# Fitting an antibody to a Rhodobacterales chemotaxis protein

The surface this antibody Fv covers is almost entirely helical. It belongs to a chemotaxis protein from Rhodobacterales, and combines an acidic stretch with a region where arginines and glutamines lie among hydrophobic side chains.

Target sequence: MTPTFQSRRTSLVPIAAALQAATVEYAESRLAFEKVSQELQAARLCQAPERVELADQSDAAVEAMEVSQERVANLMAGLQAMGGLSDFYAFVSAHNRDAT

Starting antibody: VH: QVQLPESGPRLVKPSETLSLTCSVSGESINSKHSDWTWIRQHPGKGLEWIGNIGYNGRTNYSPSLKTRLTISIDTSKNQFYLRLNSATAADTAVYYCAREFSVRSRGSPFPLDMDVWGQGTTVTVSS VL: DIVMTQSPLSLPVTPGEPASISCRSSQSLLYLLFNPRLDWYLQKPGQSPQLLIYLASLRFSGVPDRFSGSGSGTYFTLKISRVEAEDVGVYYCMQNLQFPLTFGQGTKVEIK

This is the structural model for those sequences.
């Protein structure tokens, strides 16, 4: 018997917590993008002058979503490679984060 | 309001070039968040994307039409154009121009939608 | 090319009742694990297409909240919670993940 099972579980907790934090960051970035997108659409319909600024803000919001989503993808890949993906799903289910 | 009226000959003879113009009003055609798009609809059928052109002159063409297709832009007239060589009866359709709106991330487009469409112009290819 | 397949192709409806249209793509429309690149358009009789939904679930400005989109990956649904007479026309899904952009065949919604 080696300590590797227990060592792996101890190593998985920080990664699972980081993945949950990155998932929350992505959800927040998505909501920010959705809000800017709605404002931009309204400005586009009436050709309001603020549509230029809102389009630039939308560019920044998409970049923020892509960065946070890449962090989620990288953490998931690492967790899967360590065999801990099922433990992550159990951790997230136990902590029940809102998704709206 | 952005408007995209299409114009050009309504009748084209087989083997000749189908040529259409889209006149953009209410926005500069040189907008970095817009790609100018041609779409067609065959009689009784659905929508088919033909291709687009960006503010920087970059084009994307449907592979099925690419060998016959040219999309071009004239910023001084605020217009973009469709040329489809060697027309056949299969090119008979209603042709729409549309604005494909994108946001930009790290210099790459992130497409959102096609929010503005022209009214459509019917082109018949017939002898 | 990504093939988009709609069902049903014809949908007779009674005003006041719900309607549901499905769209399936030949490959995943997800970009980097988020937001599917899928639009819904309505072409009312004699009119040009108009945008209803983008990114699978976001309503375009001015679109009534009786329209909702859902789905991810390869299977998508447009729902109308209570159909009204002005909702008749042909509904198209479209993917904008990769060129060429491709549409579904269309679903004709009409009053029965």
């Amino acid at each position: 018997m080696t300590p590797t099972f227990q060592s792996r579980r101890t190593s998985l907790v920080p990664i699972a917590a980081a993945l949950q934090a990155a998932t929350v960051e992505y959800a927040e970035s998505r909501l920010a993008f959705e809000k800017v997108s709605q404002e931009l659409q309204a400005a586009r319909l009436c050709q309001a002058p603020e549509r230029v600024e809102l389009a630039d803000q939308s560019d920044a919001a998409v970049e923020a979503m892509e960065v946070s989503q890449e962090r989620v993808a990288n953490l998931m890949a690492g967790l899967q490679a360590m065999g801990g993906l099922s433990d992550f799903y159990a951790f997230v289910s136990a902590h029940n984060r809102d998704a709206t | 309001q952005v408007q995209l009226p299409e114009s050009g000959p309504r009748l084209v003879k087989p083997s000749e070039t189908l040529s259409l113009t889209c006149s953009v009003s209410g926005e500069s055609i040189n907008s970095k968040h817009s790609d100018w798009t041609w779409i067609r609809q065959h009689p009784g059928k659905g929508l088919e994307w033909i291709g687009n052109i960006g503010y920087n002159g970059r084009t994307n063409y449907s592979p099925s039409l690419k060998t016959r297709l040219t999309i071009s832009i004239d910023t001084s007239k605020n217009q973009f154009y469709l040329r489809l060589n060697s027309a056949t009866a299969a090119d008979t359709a209603v042709y729409y121009c549309a604005r494909e709106f994108s946001v930009r991330s790290r210099g790459s487009p992130f497409p959102l939608d096609m929010d503005v469409w022209g009214q459509g112009t019917t082109v018949t290819v017939s002898s | 090319d990504i093939v988009m397949t709609q069902s049903p192709l014809s949908l007779p409806v009674t005003p006041g009742e719900p309607a549901s249209i499905s769209c399936r793509s030949s490959q995943s429309l997800l970009y980097l694990l988020f937001n599917p690149r899928l639009d819904w358009y309505l072409q009312k009789p004699g009119q040009s297409p108009q945008l209803l939904i983008y990114l699978a679930s976001l309503r375009f400005s001015g679109v009534p909240d009786r329209f909702s989109g859902s789905g991810s990956g390869t299977y998508f649904t447009l729902k109308i919670s209570r159909v009204e007479a002005e909702d008749v026309g042909v509904y198209y899904c479209m993917q904008n993940l990769q060129f060429p952009l491709t549409f579904g065949q269309g679903t004709k919604v009409e009053i029965k």

All structures and effects on binding here are computed, not measured. Antibody residues carry the label VH or VL, and unlabelled residues are the target's. Numbering runs sequentially along each chain.

## Round 1

Problem: VL Leu33, in CDR-L1, rests against the target's Ala73. True or false: VL Leu33→Arg strengthens predicted binding.

Solution: False; predicted binding weakens, and the starting design stays. The arginine only grazes Met76. A long, charged side chain probably suits this small hydrophobic spot less well than leucine.

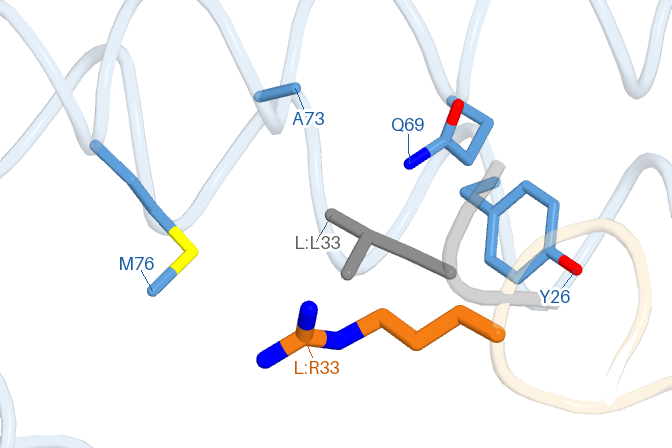
VL Leu33→Arg, with the old side chain gray, the new one orange, and target residues Tyr26, Gln69, Ala73 and Met76 blue. Only one of the repeated predictions is pictured each time, with dashes for its possible hydrogen bonds; the description keeps to bonds found in a majority of the models.

## Round 2

Problem: VL Phe60, in CDR-L2, lies against Gln41 and Leu45. If the VL Phe60→Gln variant were built, would it beat the best design so far?

Solution: Probably not; they are predicted to be even, so phenylalanine stays. Glutamine reaches the same partners while nearby contacts shift, suggesting that an aromatic ring is not essential here.

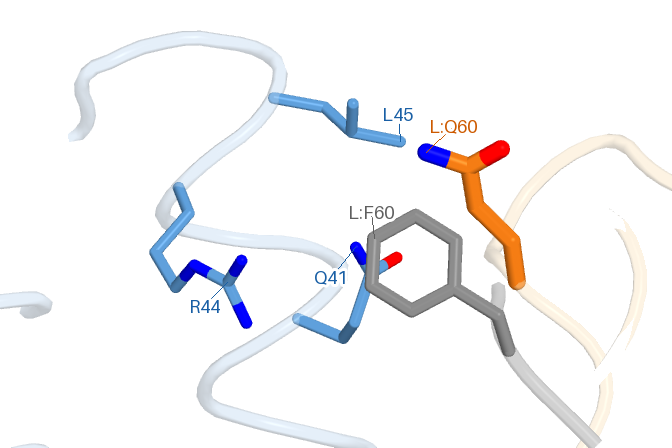
VL Phe60→Gln beside Gln41, Arg44 and Leu45.

## Round 3

Problem: VL Ser61, in CDR-L2, touches Gln41 and makes a backbone hydrogen bond with it. Does VL Ser61→Ala make the modelled antibody less sticky?

Solution: No, it is predicted to be about equally sticky, and serine stays. Alanine preserves these contacts and also meets Leu45. The hydroxyl seems dispensable, since the bond uses the backbone.

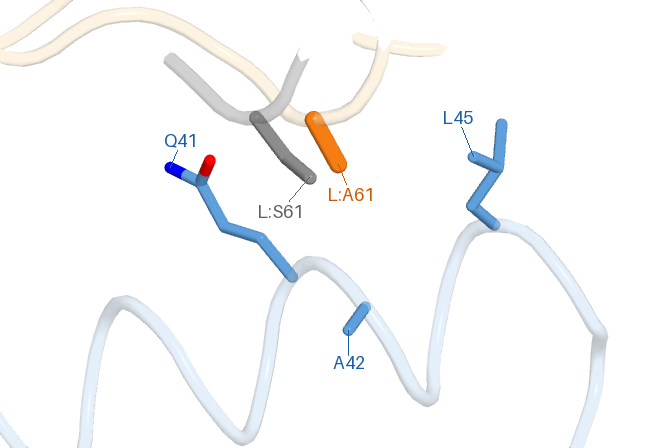
VL Ser61→Ala beside Gln41, Ala42 and Leu45.

## Round 4

Problem: VH Phe101, in CDR-H3, presses against Leu40 and Arg44, while VL Leu32, in CDR-L1, touches Gln69. Verdict on VH Phe101→Asp + VL Leu32→Ile?

Solution: Strongly detrimental to predicted binding; both are dropped. The aspartate forms a salt bridge with Arg44 but leaves Leu40, and VH Asp113 loses its own bridge to Arg44. The isoleucine shifts to Glu66. Losing the ring's broad packing is a plausible cause, though the two replacements cannot be separated.

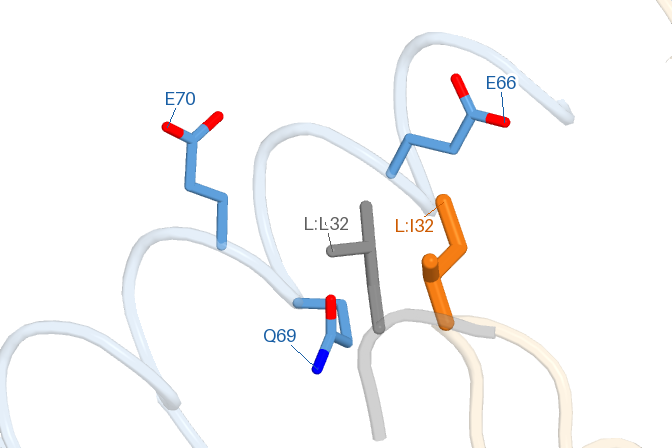
VL Leu32→Ile beside Glu66, Gln69 and Glu70.

## Round 5

Problem: VH Phe101 covers Leu40 and Arg44, and VL Leu58, in CDR-L2, meets Glu34. True or false: VH Phe101→Glu + VL Leu58→Arg strengthens predicted binding.

Solution: False; computed binding gets weaker, and neither is kept. The glutamate touches Arg44 but not Leu40, and the arginine merely skims Glu34 and Gln38. Complementary charge again seems a poor substitute for hydrophobic packing, although either replacement could be responsible.

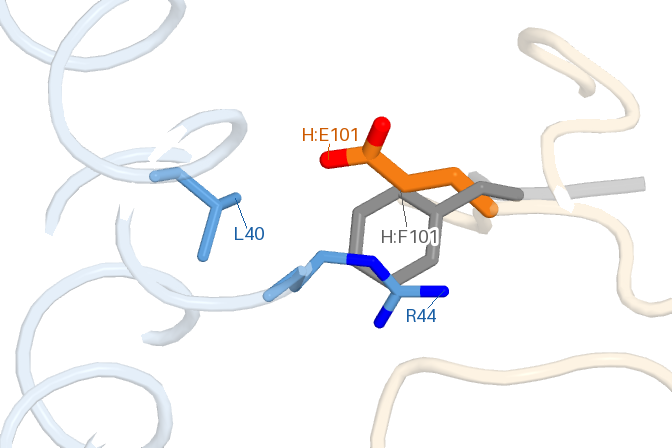
VH Phe101→Glu beside Leu40 and Arg44.

## Round 6

Problem: VL Phe34, in CDR-L1, sits against Tyr26 and Gln69. Would a VL Phe34→Ile variant outdo the best design so far?

Solution: Probably not; it is predicted to fall short and is set aside. Isoleucine touches Tyr26 and Arg30 but misses Gln69, and VL Leu33 leaves Ala73. The larger, flat ring may seat this loop better.

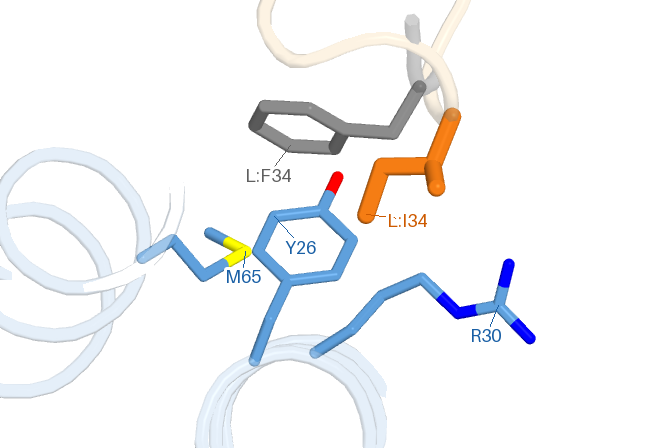
VL Phe34→Ile beside Tyr26, Arg30 and Met65, with the old binder laid onto the new pose.

## Round 7

Problem: VH Arg106, in CDR-H3, leans on Glu63 and forms salt bridges with Glu66 and Glu70. VL Phe60 touches Gln41 and Leu45. Does VH Arg106→Lys + VL Phe60→Gln loosen the predicted grip?

Solution: No, the modelled grip is about the same, and neither is adopted. The glutamine keeps its predecessor's partners, while the lysine only brushes Glu66. Those salt bridges may contribute little, or a new backbone hydrogen bond between VL Leu32 and Tyr26 may compensate.

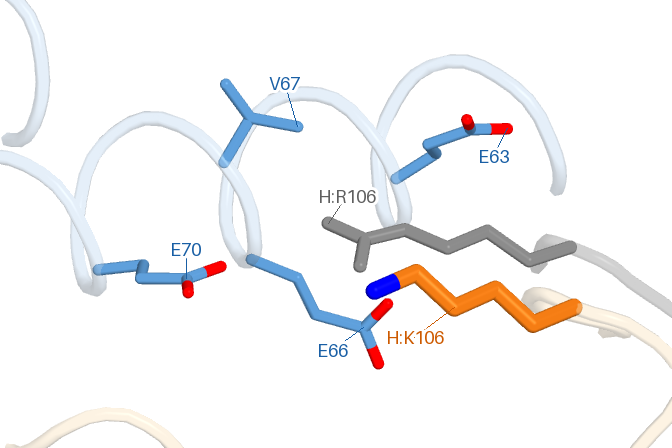
VH Arg106→Lys beside Glu63, Glu66, Val67 and Glu70.

## Round 8

Problem: VH Leu112, in CDR-H3, makes only glancing contact with Phe33. Verdict on VH Leu112→Val?

Solution: Beneficial to predicted binding; this becomes the best design so far. Valine itself has no lasting target contact. Elsewhere, VH Ser34 gains a hydrogen bond to Arg44, and VH Arg99 touches Arg44 and bonds to Gln47, while VH Asp113 loses its salt bridge. The benefit may be indirect, but similar shifts accompany the loss in round 5, so the contacts do not settle it.

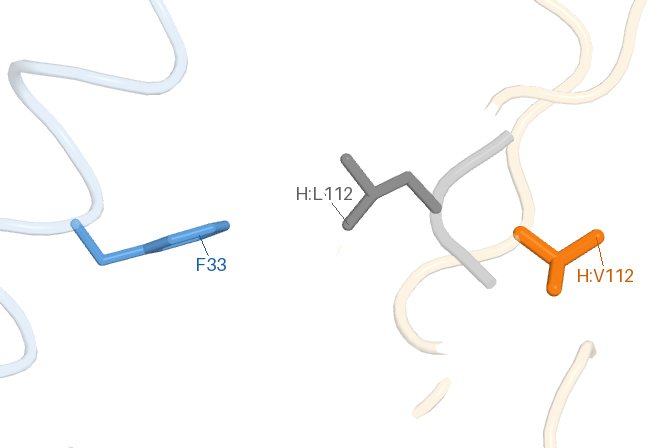
VH Leu112→Val near Phe33.

## Round 9

Problem: VH Ser34, in CDR-H1, now hydrogen-bonds to Arg44, and VL Asn35, in CDR-L1, to Tyr26. True or false: VH Ser34→Asn + VL Asn35→Asp strengthens predicted binding.

Solution: True, predicted binding improves, and both are carried forward. VH Asn34 keeps the bond to Arg44. VL Asp35 nestles against Tyr26, hydrogen-bonds to it and to Gln69, and forms a salt bridge with Arg30. Adding a matching charge with little change in shape is a likely reason, although neither replacement is tested alone.

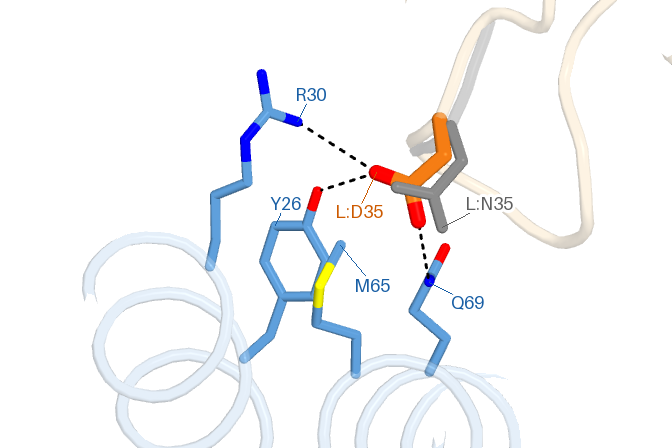
VL Asn35→Asp beside Tyr26, Arg30, Met65 and Gln69.

## Round 10

Problem: VL Phe60 still lies against Gln41 and Leu45. Assuming VL Phe60→Lys were built, would it beat the best design so far?

Solution: Probably not; its computed binding falls short, and phenylalanine stays. Lysine reaches the same partners, but CDR-L1 loses contacts with Glu66, Gln69 and Val72. Since neutral glutamine is tolerated in the starting design, the trouble may be positive charge near Arg44.

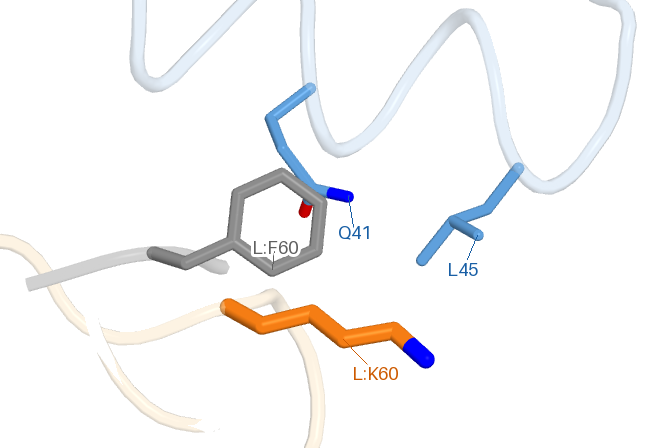
VL Phe60→Lys beside Gln41 and Leu45.

## Round 11

Problem: VH Val112 has no persistent partner on the target. Does reverting it, VH Val112→Leu, make the modelled antibody less sticky?

Solution: No, predicted stickiness is about equal, and valine stays. Leucine settles against Phe33 without evident benefit. Valine's earlier advantage may depend on its surroundings, which now include the replacements from round 9.

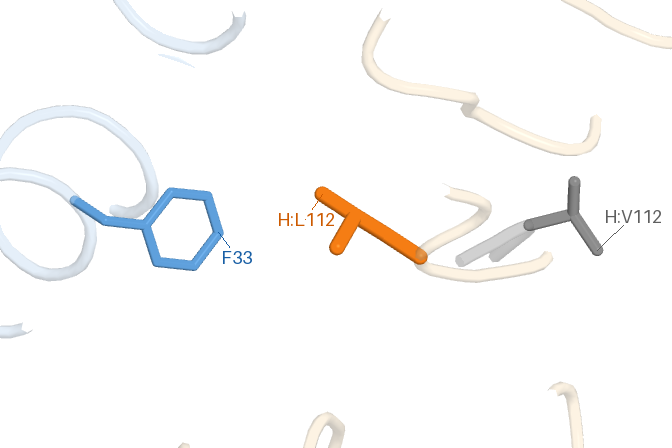
VH Val112→Leu near Phe33.

## Round 12

Problem: VH Val103, in CDR-H3, touches Asp59 and Val62. Verdict on VH Val103→Ser?

Solution: Neutral for predicted binding, so it is not kept. Serine still meets Val62 and trades the Asp59 contact for a hydrogen bond to Ser58. The polar gain may offset the lost packing.

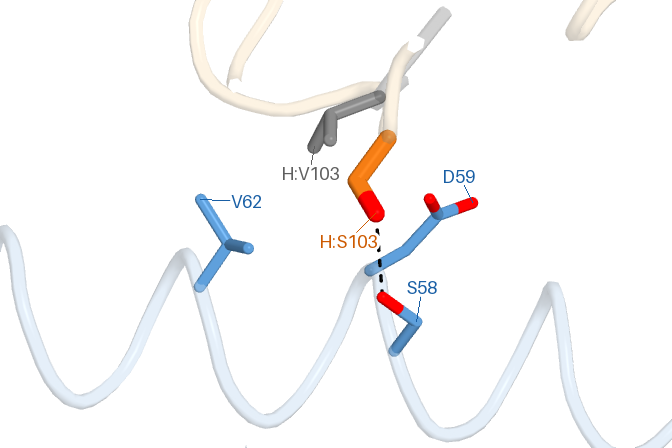
VH Val103→Ser beside Ser58, Asp59 and Val62.

## Round 13

Problem: Neither VH Asn56, in CDR-H2, nor VH Val112 consistently touches the target. True or false: VH Asn56→Asp + VH Val112→Leu strengthens predicted binding.

Solution: False; modelled binding is essentially unchanged, and neither is adopted. The leucine again meets Phe33, while the aspartate finds no partner. This fits round 11 and suggests that the added charge matters little.

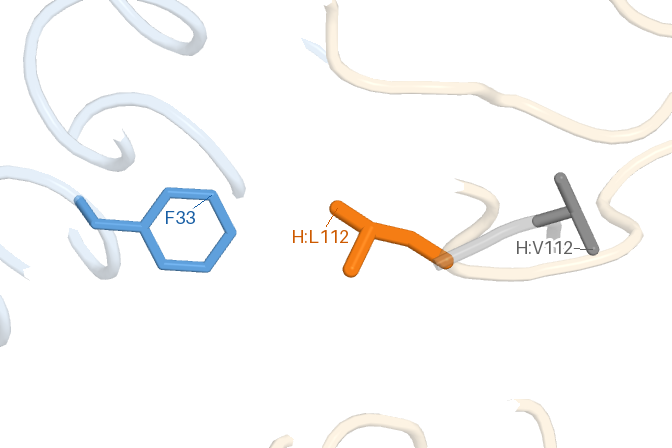
VH Val112→Leu, one replacement of the pair, near Phe33.

## Round 14

Problem: VH Asn34 hydrogen-bonds to Arg44, and VL Phe60 covers Gln41 and Leu45. Would VH Asn34→Trp + VL Phe60→Tyr beat the best design so far?

Solution: Probably not; the pair is predicted to bind less well and is dropped. Tryptophan lies against Arg44 without the hydrogen bond, and tyrosine keeps Gln41 but loses Leu45. Either loss could matter, and a new salt bridge between VH Glu27 and Arg51 apparently does not make up the difference.

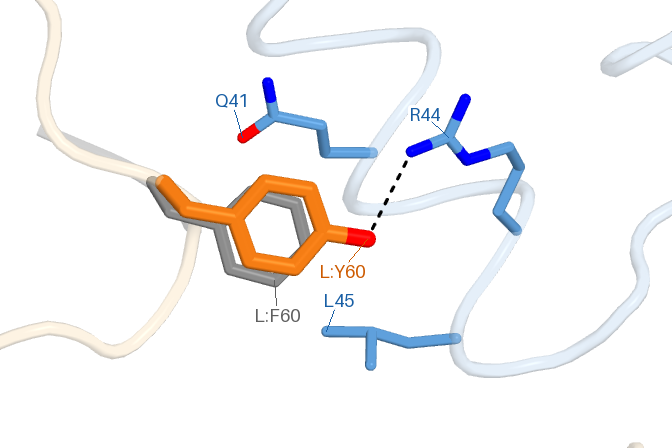
VL Phe60→Tyr beside Gln41, Arg44 and Leu45.

## Round 15

Problem: VH Arg104, in CDR-H3, makes a backbone hydrogen bond with Asp59. Does VH Arg104→Tyr weaken the predicted hold?

Solution: No, the computed hold is about as firm, and arginine stays. Tyrosine makes the same bond, while VH Lys32 moves its salt bridge from Asp56 to Asp59. This position seems to work mainly through its backbone.

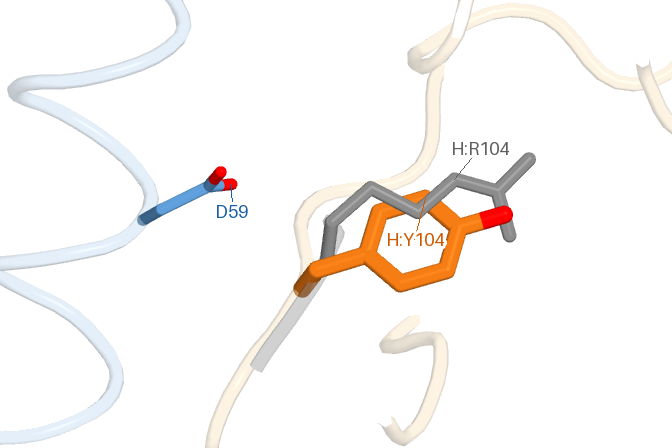
VH Arg104→Tyr beside Asp59.

## Round 16

Problem: VH Asn56 makes no regular contact with the target. Verdict on VH Asn56→Asp alone?

Solution: Neutral in the prediction, so asparagine stays. As in round 13, the aspartate finds no partner, and is probably too distant for its charge to count.

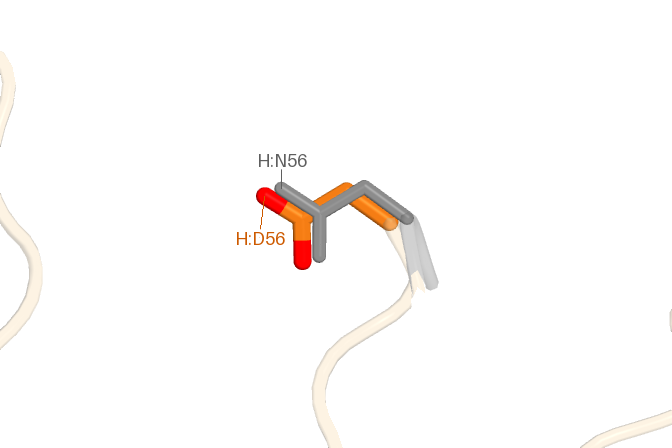
VH Asn56→Asp, with no target residue close enough to draw.

## Round 17

Problem: VL Leu101, in CDR-L3, has no stable target contact. True or false: VL Leu101→Phe strengthens predicted binding.

Solution: False; predicted binding hardly changes, and leucine stays. Even the larger ring fails to engage the target, which likely explains the tie.

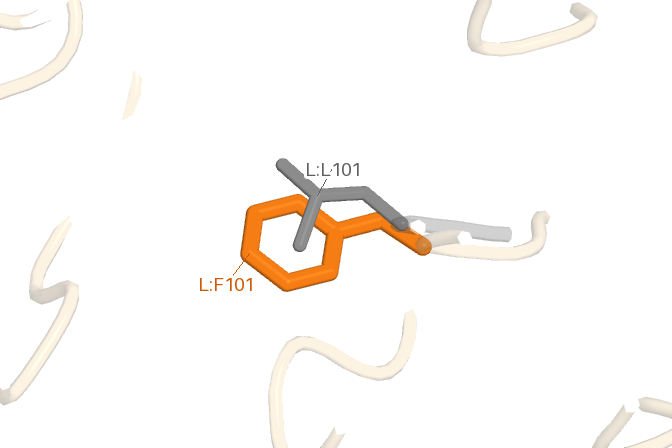
VL Leu101→Phe, with no target residue close enough to draw.

## Round 18

Problem: VH His33, in CDR-H1, touches Ala55 and Asp59 and hydrogen-bonds to the latter. If built, would VH His33→Val beat the best design so far?

Solution: Probably not; they are expected to be even, and histidine stays. Valine only grazes Arg44 and Ala55, and VH Lys32 loses its bridge to Asp56. VH Arg104 gains packing against Asp59, but the contacts do not fully explain why the losses cost so little.

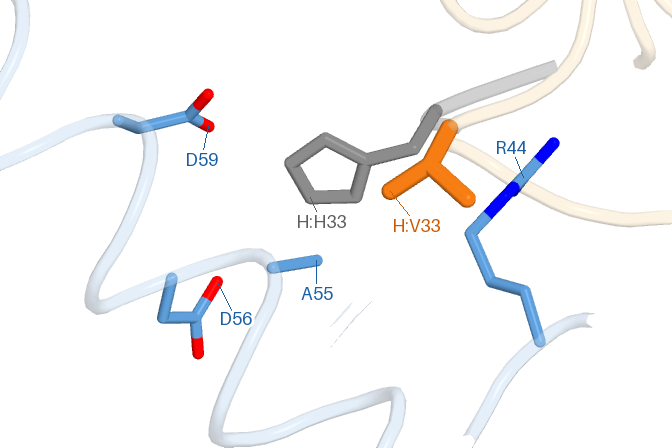
VH His33→Val beside Arg44, Ala55, Asp56 and Asp59.

## What does this target want from a binder?

The best design overall carries VH Ser34→Asn + VH Leu112→Val + VL Asn35→Asp. It is predicted to bind far better than the start, and its interface is modelled with confidence.

Final antibody: VH: QVQLPESGPRLVKPSETLSLTCSVSGESINSKHNDWTWIRQHPGKGLEWIGNIGYNGRTNYSPSLKTRLTISIDTSKNQFYLRLNSATAADTAVYYCAREFSVRSRGSPFPVDMDVWGQGTTVTVSS VL: DIVMTQSPLSLPVTPGEPASISCRSSQSLLYLLFDPRLDWYLQKPGQSPQLLIYLASLRFSGVPDRFSGSGSGTYFTLKISRVEAEDVGVYYCMQNLQFPLTFGQGTKVEIK

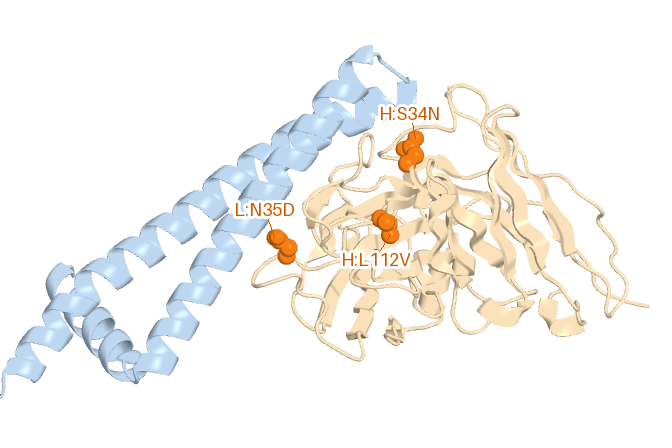
The final complex, with the target pale blue, the antibody pale orange and the side chains that differ from the start as orange spheres.

Around Tyr26, Arg30, Gln69 and Ala73, the predictions favor hydrophobic packing from VL Leu33 and VL Phe34, next to a short acidic side chain at VL position 35. Around Leu40 and Arg44, they favor the ring of VH Phe101 and a compact hydrogen-bonding residue at VH position 34, with VH Asp115 supplying a salt bridge. The preferences at VL 35, VH 101 and VH 34 all rest on paired replacements.

Against Gln41 and Leu45, VL position 60 accepts an uncharged phenylalanine or glutamine. Valine at VH position 112 helps the starting design, though leucine does as well later. The VH residues facing the acidic stretch, at positions 33, 103, 104 and 106, tolerate the replacements tried but gain nothing from them.

The predictions argue against arginine at VL 33, isoleucine at VL 34 and lysine at VL 60, and less certainly against an acid at VH 101 or tryptophan at VH 34. Overall, they favor adding a complementary charge where the existing shape and packing can be preserved.